A binder for this site on a DUF2493 domain-containing protein, from an unclassified Caudoviricetes virus, faces a mixed surface. Flexible, positively charged lysines and arginines lie among aromatic rings and a methionine, so the binder has to cover nonpolar patches without stranding charges away from water or a partner.

Target sequence: MRLIIAGGRDFSDFDYGFKCIDHMTKNIPKQEITIICGGALGGDTCGKEWYKLHKHEGVKIEYFKPDWDDITKPDAVIKINKFGKEYNAKAGMDRNHNMGDTATHLIAFHDGVSKGTKDMINYMKQLKKPVKVFEYQGGDK

Starting minibinder, 75 residues: MSKLTLDELYARVPDWFVDAVLHELGFDPDADLSDDQLAELWAAMKANAGNPEYYGPYAAEIDRRIRALDEELSQ

Predicted structure:
């Protein structure tokens, strides 16, 4: 199982998050679980902290960071940063798609408004991969 | 300014767009940005939001989300 944990950066109820992850993984040996992590706050951090709790049981983690310098892709959006260097303005989207492509499952904590969480849910559904959505109350405003 | 945070930007706007503008400015998304850096980021995000040359089919959604947030910050 290659599992993405998504949720807004204000998602902080990790006791709830851990219970949801435990429930969804209860029949999967821990050594067969890899957390697919983008490194953000919120859902990504919930997944990272769950990994830390279970790494002694064999849970793994893989980090996905944008490759700003990869301008060789046919659909790259080439911009120039303030230092005069070319970069791919879609590198973050490409990283999110790479995460979804390598993952087998998504657990999402959704406040009803988070754009990044909604986009990940939609992408995994387009790939016909299992998605489980749990609701939470969003942050300020 | 006092209402604007990096967390709010990531919540309201596509995360890859926030990452792209941070990268354009040379700002580290993992660092604590100063108030001046947040203001510069927000100004750059507004300047980029409606540009279909760079954001193609995504430009309209980014623009809508930026406008909605701008209205809320203006009260």
């Amino acid at each position: 199982m290659r599992l993405i944990i998504a949720g807004g950066r204000d998602f902080s109820d990790f006791d709830y998050g851990f219970k949801c992850i435990d429930h969804m993984t209860k029949n999967i040996p821990k050594q067969e679980i890899t957390i697919i992590c983008g490194g953000a706050l919120g859902g990504d951090t919930c997944g990272k902290e769950w990994y830390k709790l279970h790494k002694h049981e064999g849970v793994k983690i893989e980090y996905f960071k944008p490759d700003w310098d990869d301008i060789t892709k046919p659909d790259a959006v080439i911009k120039i940063n303030k230092f005069g260097k070319e970069y791919n303005a879609k590198a973050g989207m490409d990283r999110n798609h790479n995460m979804g492509d390598t993952a087998t499952h998504l657990i999402a904590f959704h406040d009803g408004v988070s754009k990044g969480t909604k986009d990940m849910i939609n992408y995994m559904k387009q790939l016909k991969k299992p998605v489980k959505v749990f609701e939470y109350q969003g942050g300020d405003k | 300014m006092s209402k604007l945070t990096l967390d709010e930007l990531y919540a309201r706007v596509p995360d890859w767009f926030v990452d792209a503008v941070l990268h354009e400015l040379g700002f580290d998304p993992d660092a604590d940005l100063s108030d001046d850096q947040l203001a510069e980021l927000w100004a750059a995000m507004k300047a980029n939001a409606g540009n279909p040359e760079y954001y193609g089919p995504y430009a309209a959604e980014i623009d809508r989300r930026i406008r909605a947030l701008d209205e809320e910050l203006s009260q």

All structures and outcomes here are computed predictions, plausible but untested by experiment.

At the start, the binder's second helix supplies much of the interface. Its W16 rests on target G92 and M93, its H23 lies against target W68 and Y87, and its D19 and E24 pair with target R95 and K79. The first helix meets target R9, and the fourth meets target M93 and K115. This is the initial working design, which is replaced whenever a new design outperforms it.

The first design combines P14N, A20E and P29D, and computed binding goes down. Beforehand, the binder's loop residue P14 leans on target K115, A20 in the second helix sits against target A89, and P29 has no steady partner. The variant cannot be placed reliably on the target, so there are no new contacts to explain the loss or single out a substitution. The starting design stays.

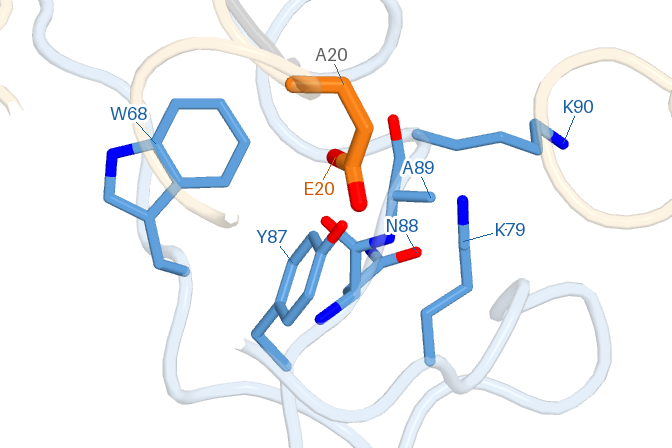
A20E overlaid on the earlier pose near target W68, K79, Y87 and A89, with the old side chain gray, the new one orange and target residues blue. Only one of the repeated predictions is pictured each time, with dashes for its possible hydrogen bonds; the text goes by what most predictions agree on, which may be fewer bonds.

With D19E, N48Q and Y54F, computed binding goes up. Binder E19 keeps the aspartate's packing against target W68 and its salt bridge to R95, and the extra methylene may make both easier to reach. Binder Q48 in the third helix and the unchanged Y55 lose their hydrogen bonds to target K79, while the loop residue F54 still lies against that lysine. The gain cannot be assigned to one substitution, and all three enter the working design.

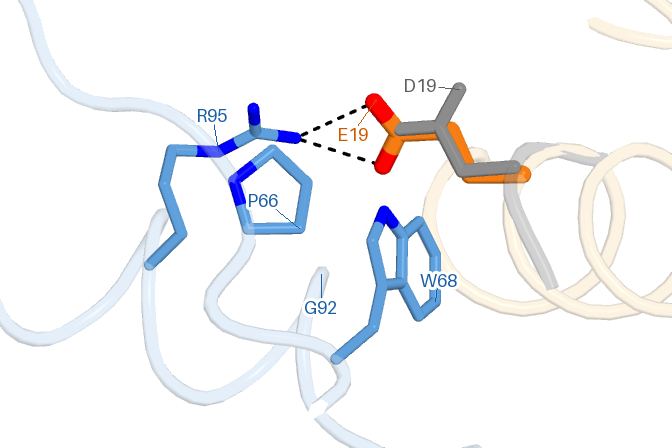
D19E beside target P66, W68, G92 and R95.

The neighboring loop substitutions P29D and D30N raise computed binding. Binder position 29 only grazes target R9 before and after, and N30 gains a faint touch on target G39 and L41. Moving the acid one place along the loop may suit the nearby arginine, but such light contacts explain little. Both substitutions are kept.

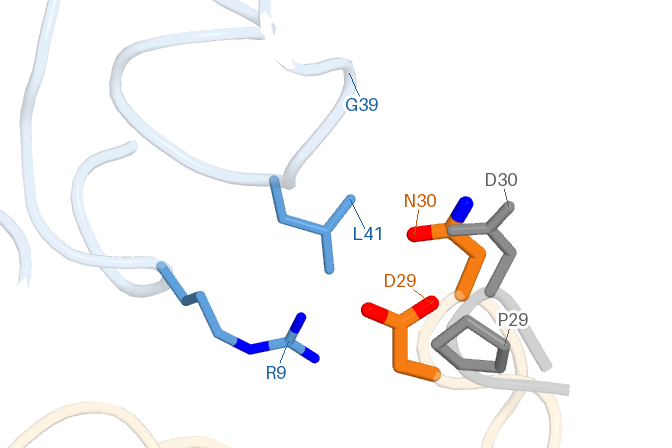
P29D and D30N near target R9, G39 and L41.

Pairing L25N with E61F sends computed binding sharply down. In the working design, L25 hydrogen-bonds through its backbone to target K82, and E61 in the fourth helix forms a salt bridge with target K115. Phenylalanine cannot supply that charge, and asparagine may hold the second helix less well than leucine. Either could matter, but the variant has no dependable pose and is dropped.

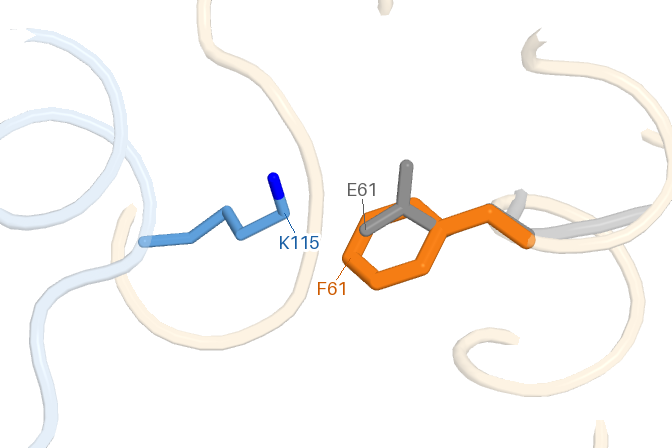
E61F overlaid on the earlier pose beside target K115.

The next design carries A20G, D29R and N30R, and computed binding falls steeply. Binder G20 gains a backbone hydrogen bond to target Y87 but lacks the methyl group that rested on target A89. Neither arginine finds a steady partner. Glycine may loosen the helix, and added positive charge plausibly sits poorly near target R9. The working design is unchanged.

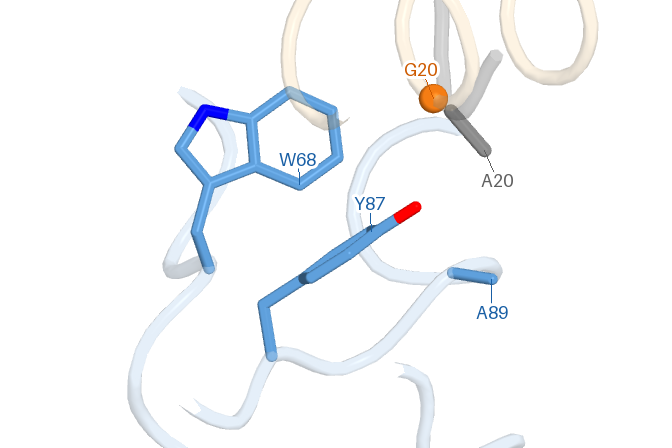
A20G with target W68, Y87 and A89.

When Y10K, A11F, Q48R and E61K are made together, computed binding goes far down. The working design lays Y10, in its first helix, against target R9 and joins the backbone of A11 to that of target K115. Its Q48 is near target K79, and its E61 pairs with K115. Three positive charges thus arrive at positions facing positive target residues. Repulsion is a reasonable inference, though no trustworthy pose is available to check it, and the set is discarded.

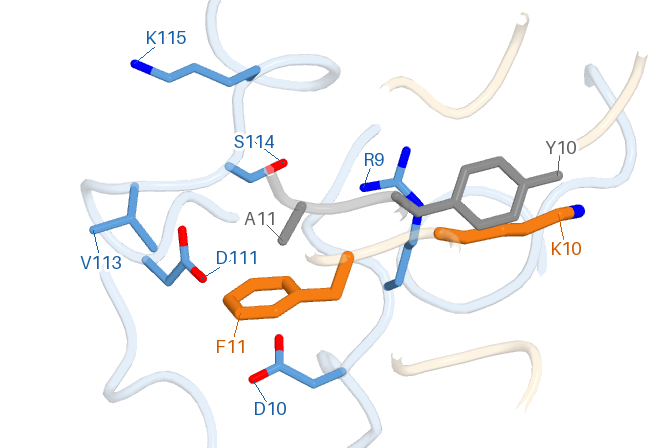
Y10K and A11F near target R9, V113, S114 and K115.

L6H, F54L, Y58F and E61Q together bring a large drop in computed binding. Binder F58 still rests on target M93, but the other contacts fade to light touches: position 6 on target R9, position 54 on target K79, and position 61, formerly a salt bridge, on target K115. Weaker packing and the missing charge may add up. None of these is retained.

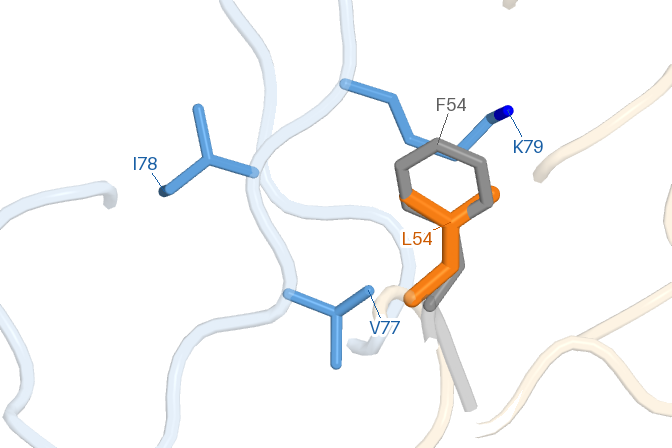
F54L beside target V77, I78 and K79.

With L9I and P14N, computed binding rises. Binder position 9 has no steady target contact in either form, and N14 touches target K115 less than the proline did. Elsewhere, binder F54 gains packing on target V77, while binder D15 comes near the like charge of target D119. These contacts do not clearly explain the gain, which might come from how the first helix and its following loop settle. The working design takes both.

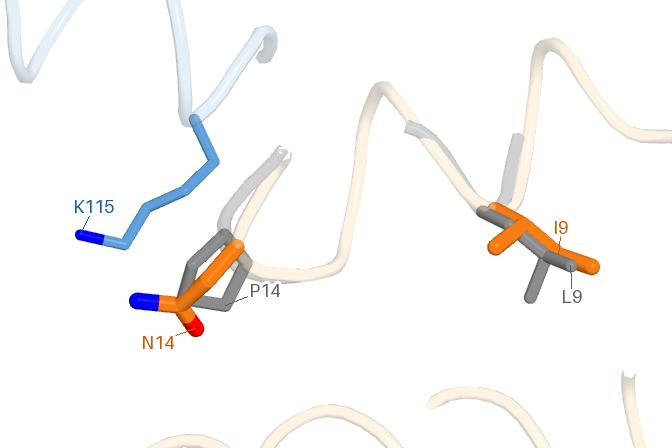
L9I and P14N, with target K115.

A design with Y10I and E19S takes computed binding down by a wide margin. It removes the binder ring that lay on target R9, along with the glutamate that reached both target W68 and R95. Serine is short and uncharged, so it is unlikely to fill either of the glutamate's roles. The model finds no convincing placement, the two effects cannot be separated, and neither substitution is kept.

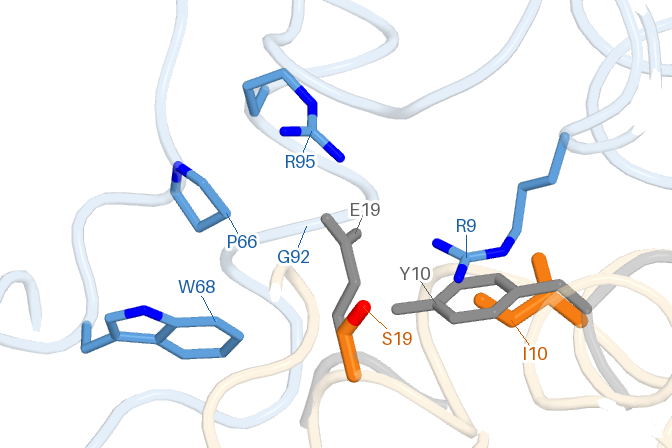
Y10I and E19S overlaid on the earlier pose near target R9, W68 and R95.

Y10L, Y55H and R65M lower computed binding greatly. Before the change, binder Y10 lies on target R9, Y55 brushes target K79 and A89, and R65 presses against target K115 despite their like charges. Afterward the pose is too uncertain to read. Lysine, isoleucine and leucine at position 10 have each accompanied a large loss, suggesting that a flat ring suits the arginine, though other substitutions were always present. The working design stands.

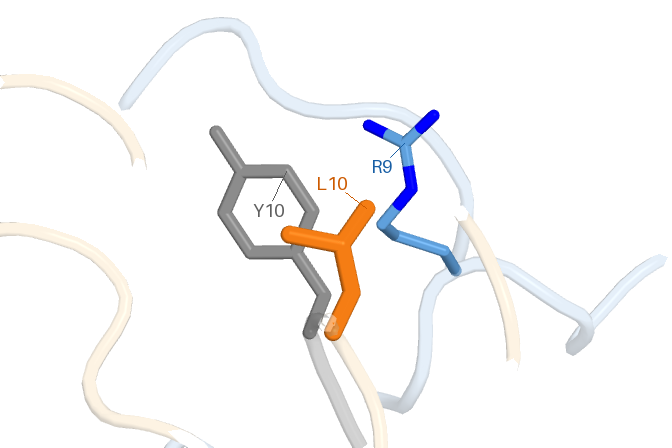
Y10L overlaid on the earlier pose beside target R9.

Combining A20E, A31Q, Y58H and R65L moves computed binding up. Where alanine reached only target A89, binder E20 also lies against W68, K79 and Y87, forming a salt bridge with the lysine and a hydrogen bond with the tyrosine. Binder L65 keeps the packing on target K115 without the like charge, H58 stays on target M93, and Q31 has no steady contact. Binder Q48 and Y55 regain hydrogen bonds to target K79, although E24 loses its hydrogen bond to target Y87 and L6 its packing on target R9.

All four substitutions are carried forward, with E20 and L65 the likeliest contributors, though neither is tested alone. The working design now holds P14N, A20E and P29D, the same set that lowered computed binding in the starting design, so their effect appears to depend on the surrounding sequence.

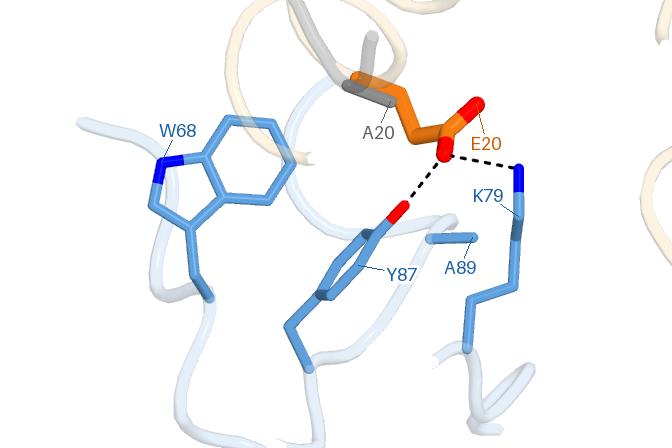
A20E among target W68, K79, Y87 and A89.

After P57E and I66V, computed binding goes up. Neither binder position, one in a loop and one in the fourth helix, makes steady contact with the target before or after. The contacts offer no explanation, although extra negative charge or a change within the binder's fold could be involved. Both join the working design.

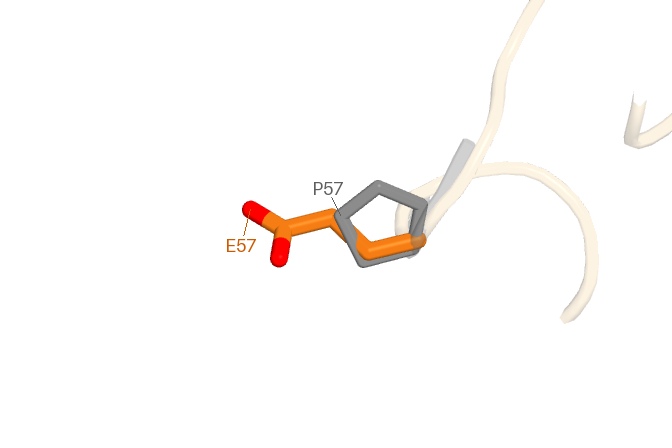
P57E, with no target residue close enough to be drawn.

In the first helix, A11F and R12Q reduce computed binding. Binder F11 preserves the backbone hydrogen bond to target K115 and adds packing on target G112, V113 and S114, while Q12 gives up only a light touch on V113. Binder E61 also gains packing on K115. The added contact does not account for the decline, and it is a poor guide to the outcome here. The pair is set aside.

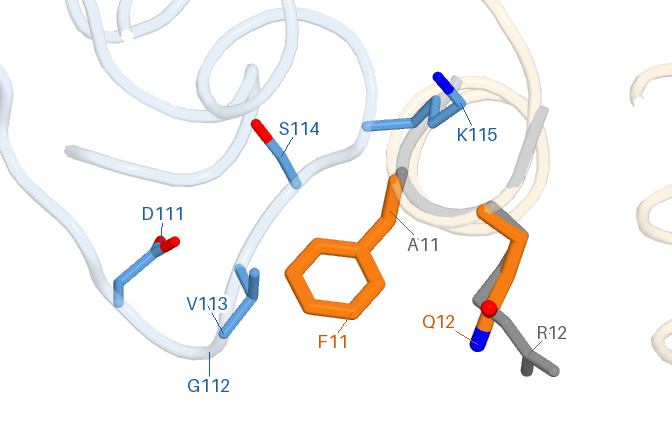
A11F and R12Q beside target D111, G112, V113, S114 and K115.

With E19L and L25S in the second helix, computed binding drops sharply. Binder L19 loses the glutamate's contacts with target W68 and R95 and lies on Y87 instead. Binder S25 no longer hydrogen-bonds to target K82 and just brushes R9. The binder as a whole shifts, which suggests that one or both of the replaced residues help set its position. The working design keeps E19 and L25.

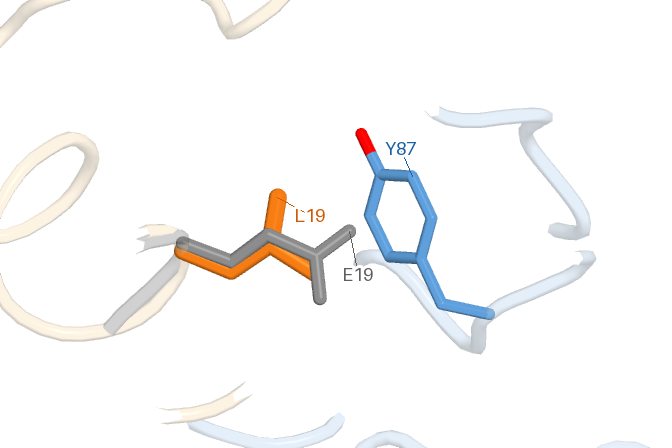
E19L near target Y87, with the earlier binder overlaid on the variant's pose.

D15E and E20Y produce a steep fall in computed binding. Binder E15 trades a hydrogen bond to target N96 for a salt bridge to R95. Binder Y20 still rests on target Y87 and A89, but loses the glutamate's salt bridge, hydrogen bond and packing on target W68 and K79. Binder E24 also loses its links to target K79 and K82, and exchanges packing on Y87 for a hydrogen bond. Disruption around target K79 probably outweighs the new charge pair, and the design is not adopted.

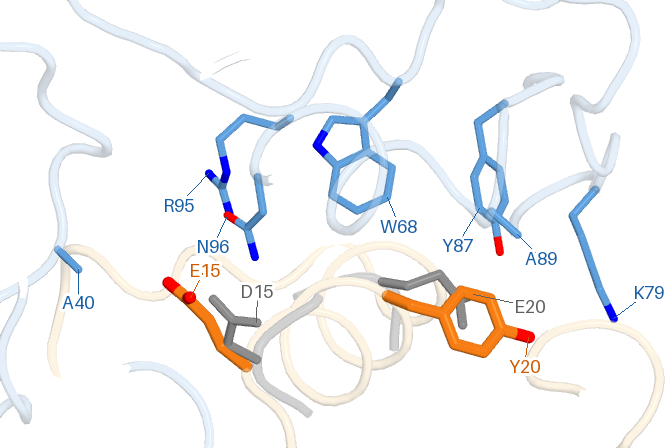
D15E and E20Y with target W68, K79, Y87, A89, R95 and N96.

For L25E with E53K, computed binding is lower. Binder E25 loses the backbone hydrogen bond to target K82 and only skims that residue, so an acid placed near a lysine does not necessarily pair with it. Loop position 53 stays in marginal contact with target V77, though its charge reversal may be unwelcome on this basic surface. Binder N14 gains a hydrogen bond to target D119, but neither substitution is carried on.

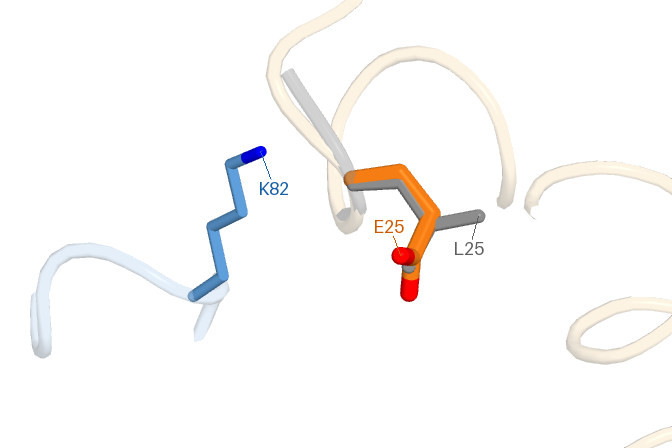
L25E beside target K82.

N14P and E19D restore two starting residues, and computed binding goes down. Binder P14 settles back against target K115, and D19 makes the same kinds of contact with target W68 and R95 as the glutamate. The contacts show no obvious cost, but the result agrees with the earlier gains from designs that introduced N14 and E19. Both remain in the working design.

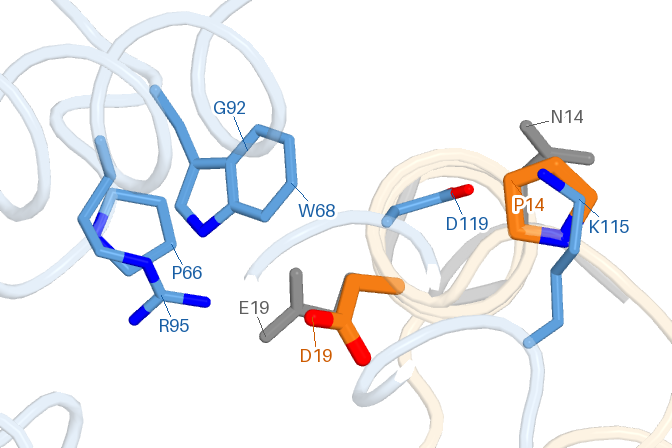
N14P and E19D with target W68, R95, K115 and D119.

The best design overall is the one completed by P57E and I66V. It also carries L9I, P14N, D19E, A20E, P29D, D30N, A31Q, N48Q, Y54F, Y58H and R65L. Its computed binding is far above that of the start, and its interface is predicted with confidence.

Its sequence is: MSKLTLDEIYARVNDWFVEEVLHELGFDDNQDLSDDQLAELWAAMKAQAGNPEFYGEHAAEIDRLVRALDEELSQ

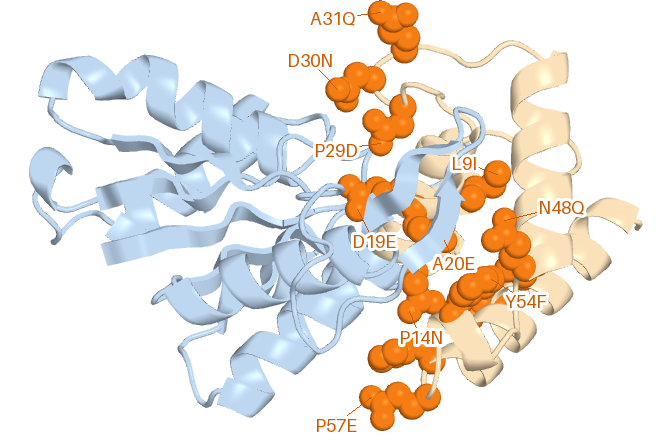
The whole final complex, with the target pale blue, the binder pale orange and side chains that differ from the start as orange spheres.

The predictions favor an acidic second helix whose side chains pack as well as pair charges. Glutamate at binder position 19 spans target W68 and R95, while glutamates at 20 and 24 converge on target K79 and lie against Y87. Binder W16 covers target G92 and M93, H23 covers target W68 and Y87, and D15 hydrogen-bonds to target N96. Binder W16, H23 and E24 are never varied, so the case for them rests on contacts alone.

Around that helix, the favored binder has a tyrosine at 10 and an acid at 7 against target R9, and a leucine at 25 with its backbone bonded to target K82. Its F54 covers target V77 and K79, its Q48 and Y55 hydrogen-bond to that lysine, and a ring at 58 rests on target M93. Target K115 is met by the backbone of binder A11, an acid at 61 and a nonpolar side chain at 65.

The predictions disfavor new positive charge facing the target's lysines and arginines, loss of the acids at binder positions 19, 20 or 61, glycine at 20, and replacement of Y10 or L25. Every design changes several residues at once, so these preferences are inferences, firmest where different substitutions at one position point the same way.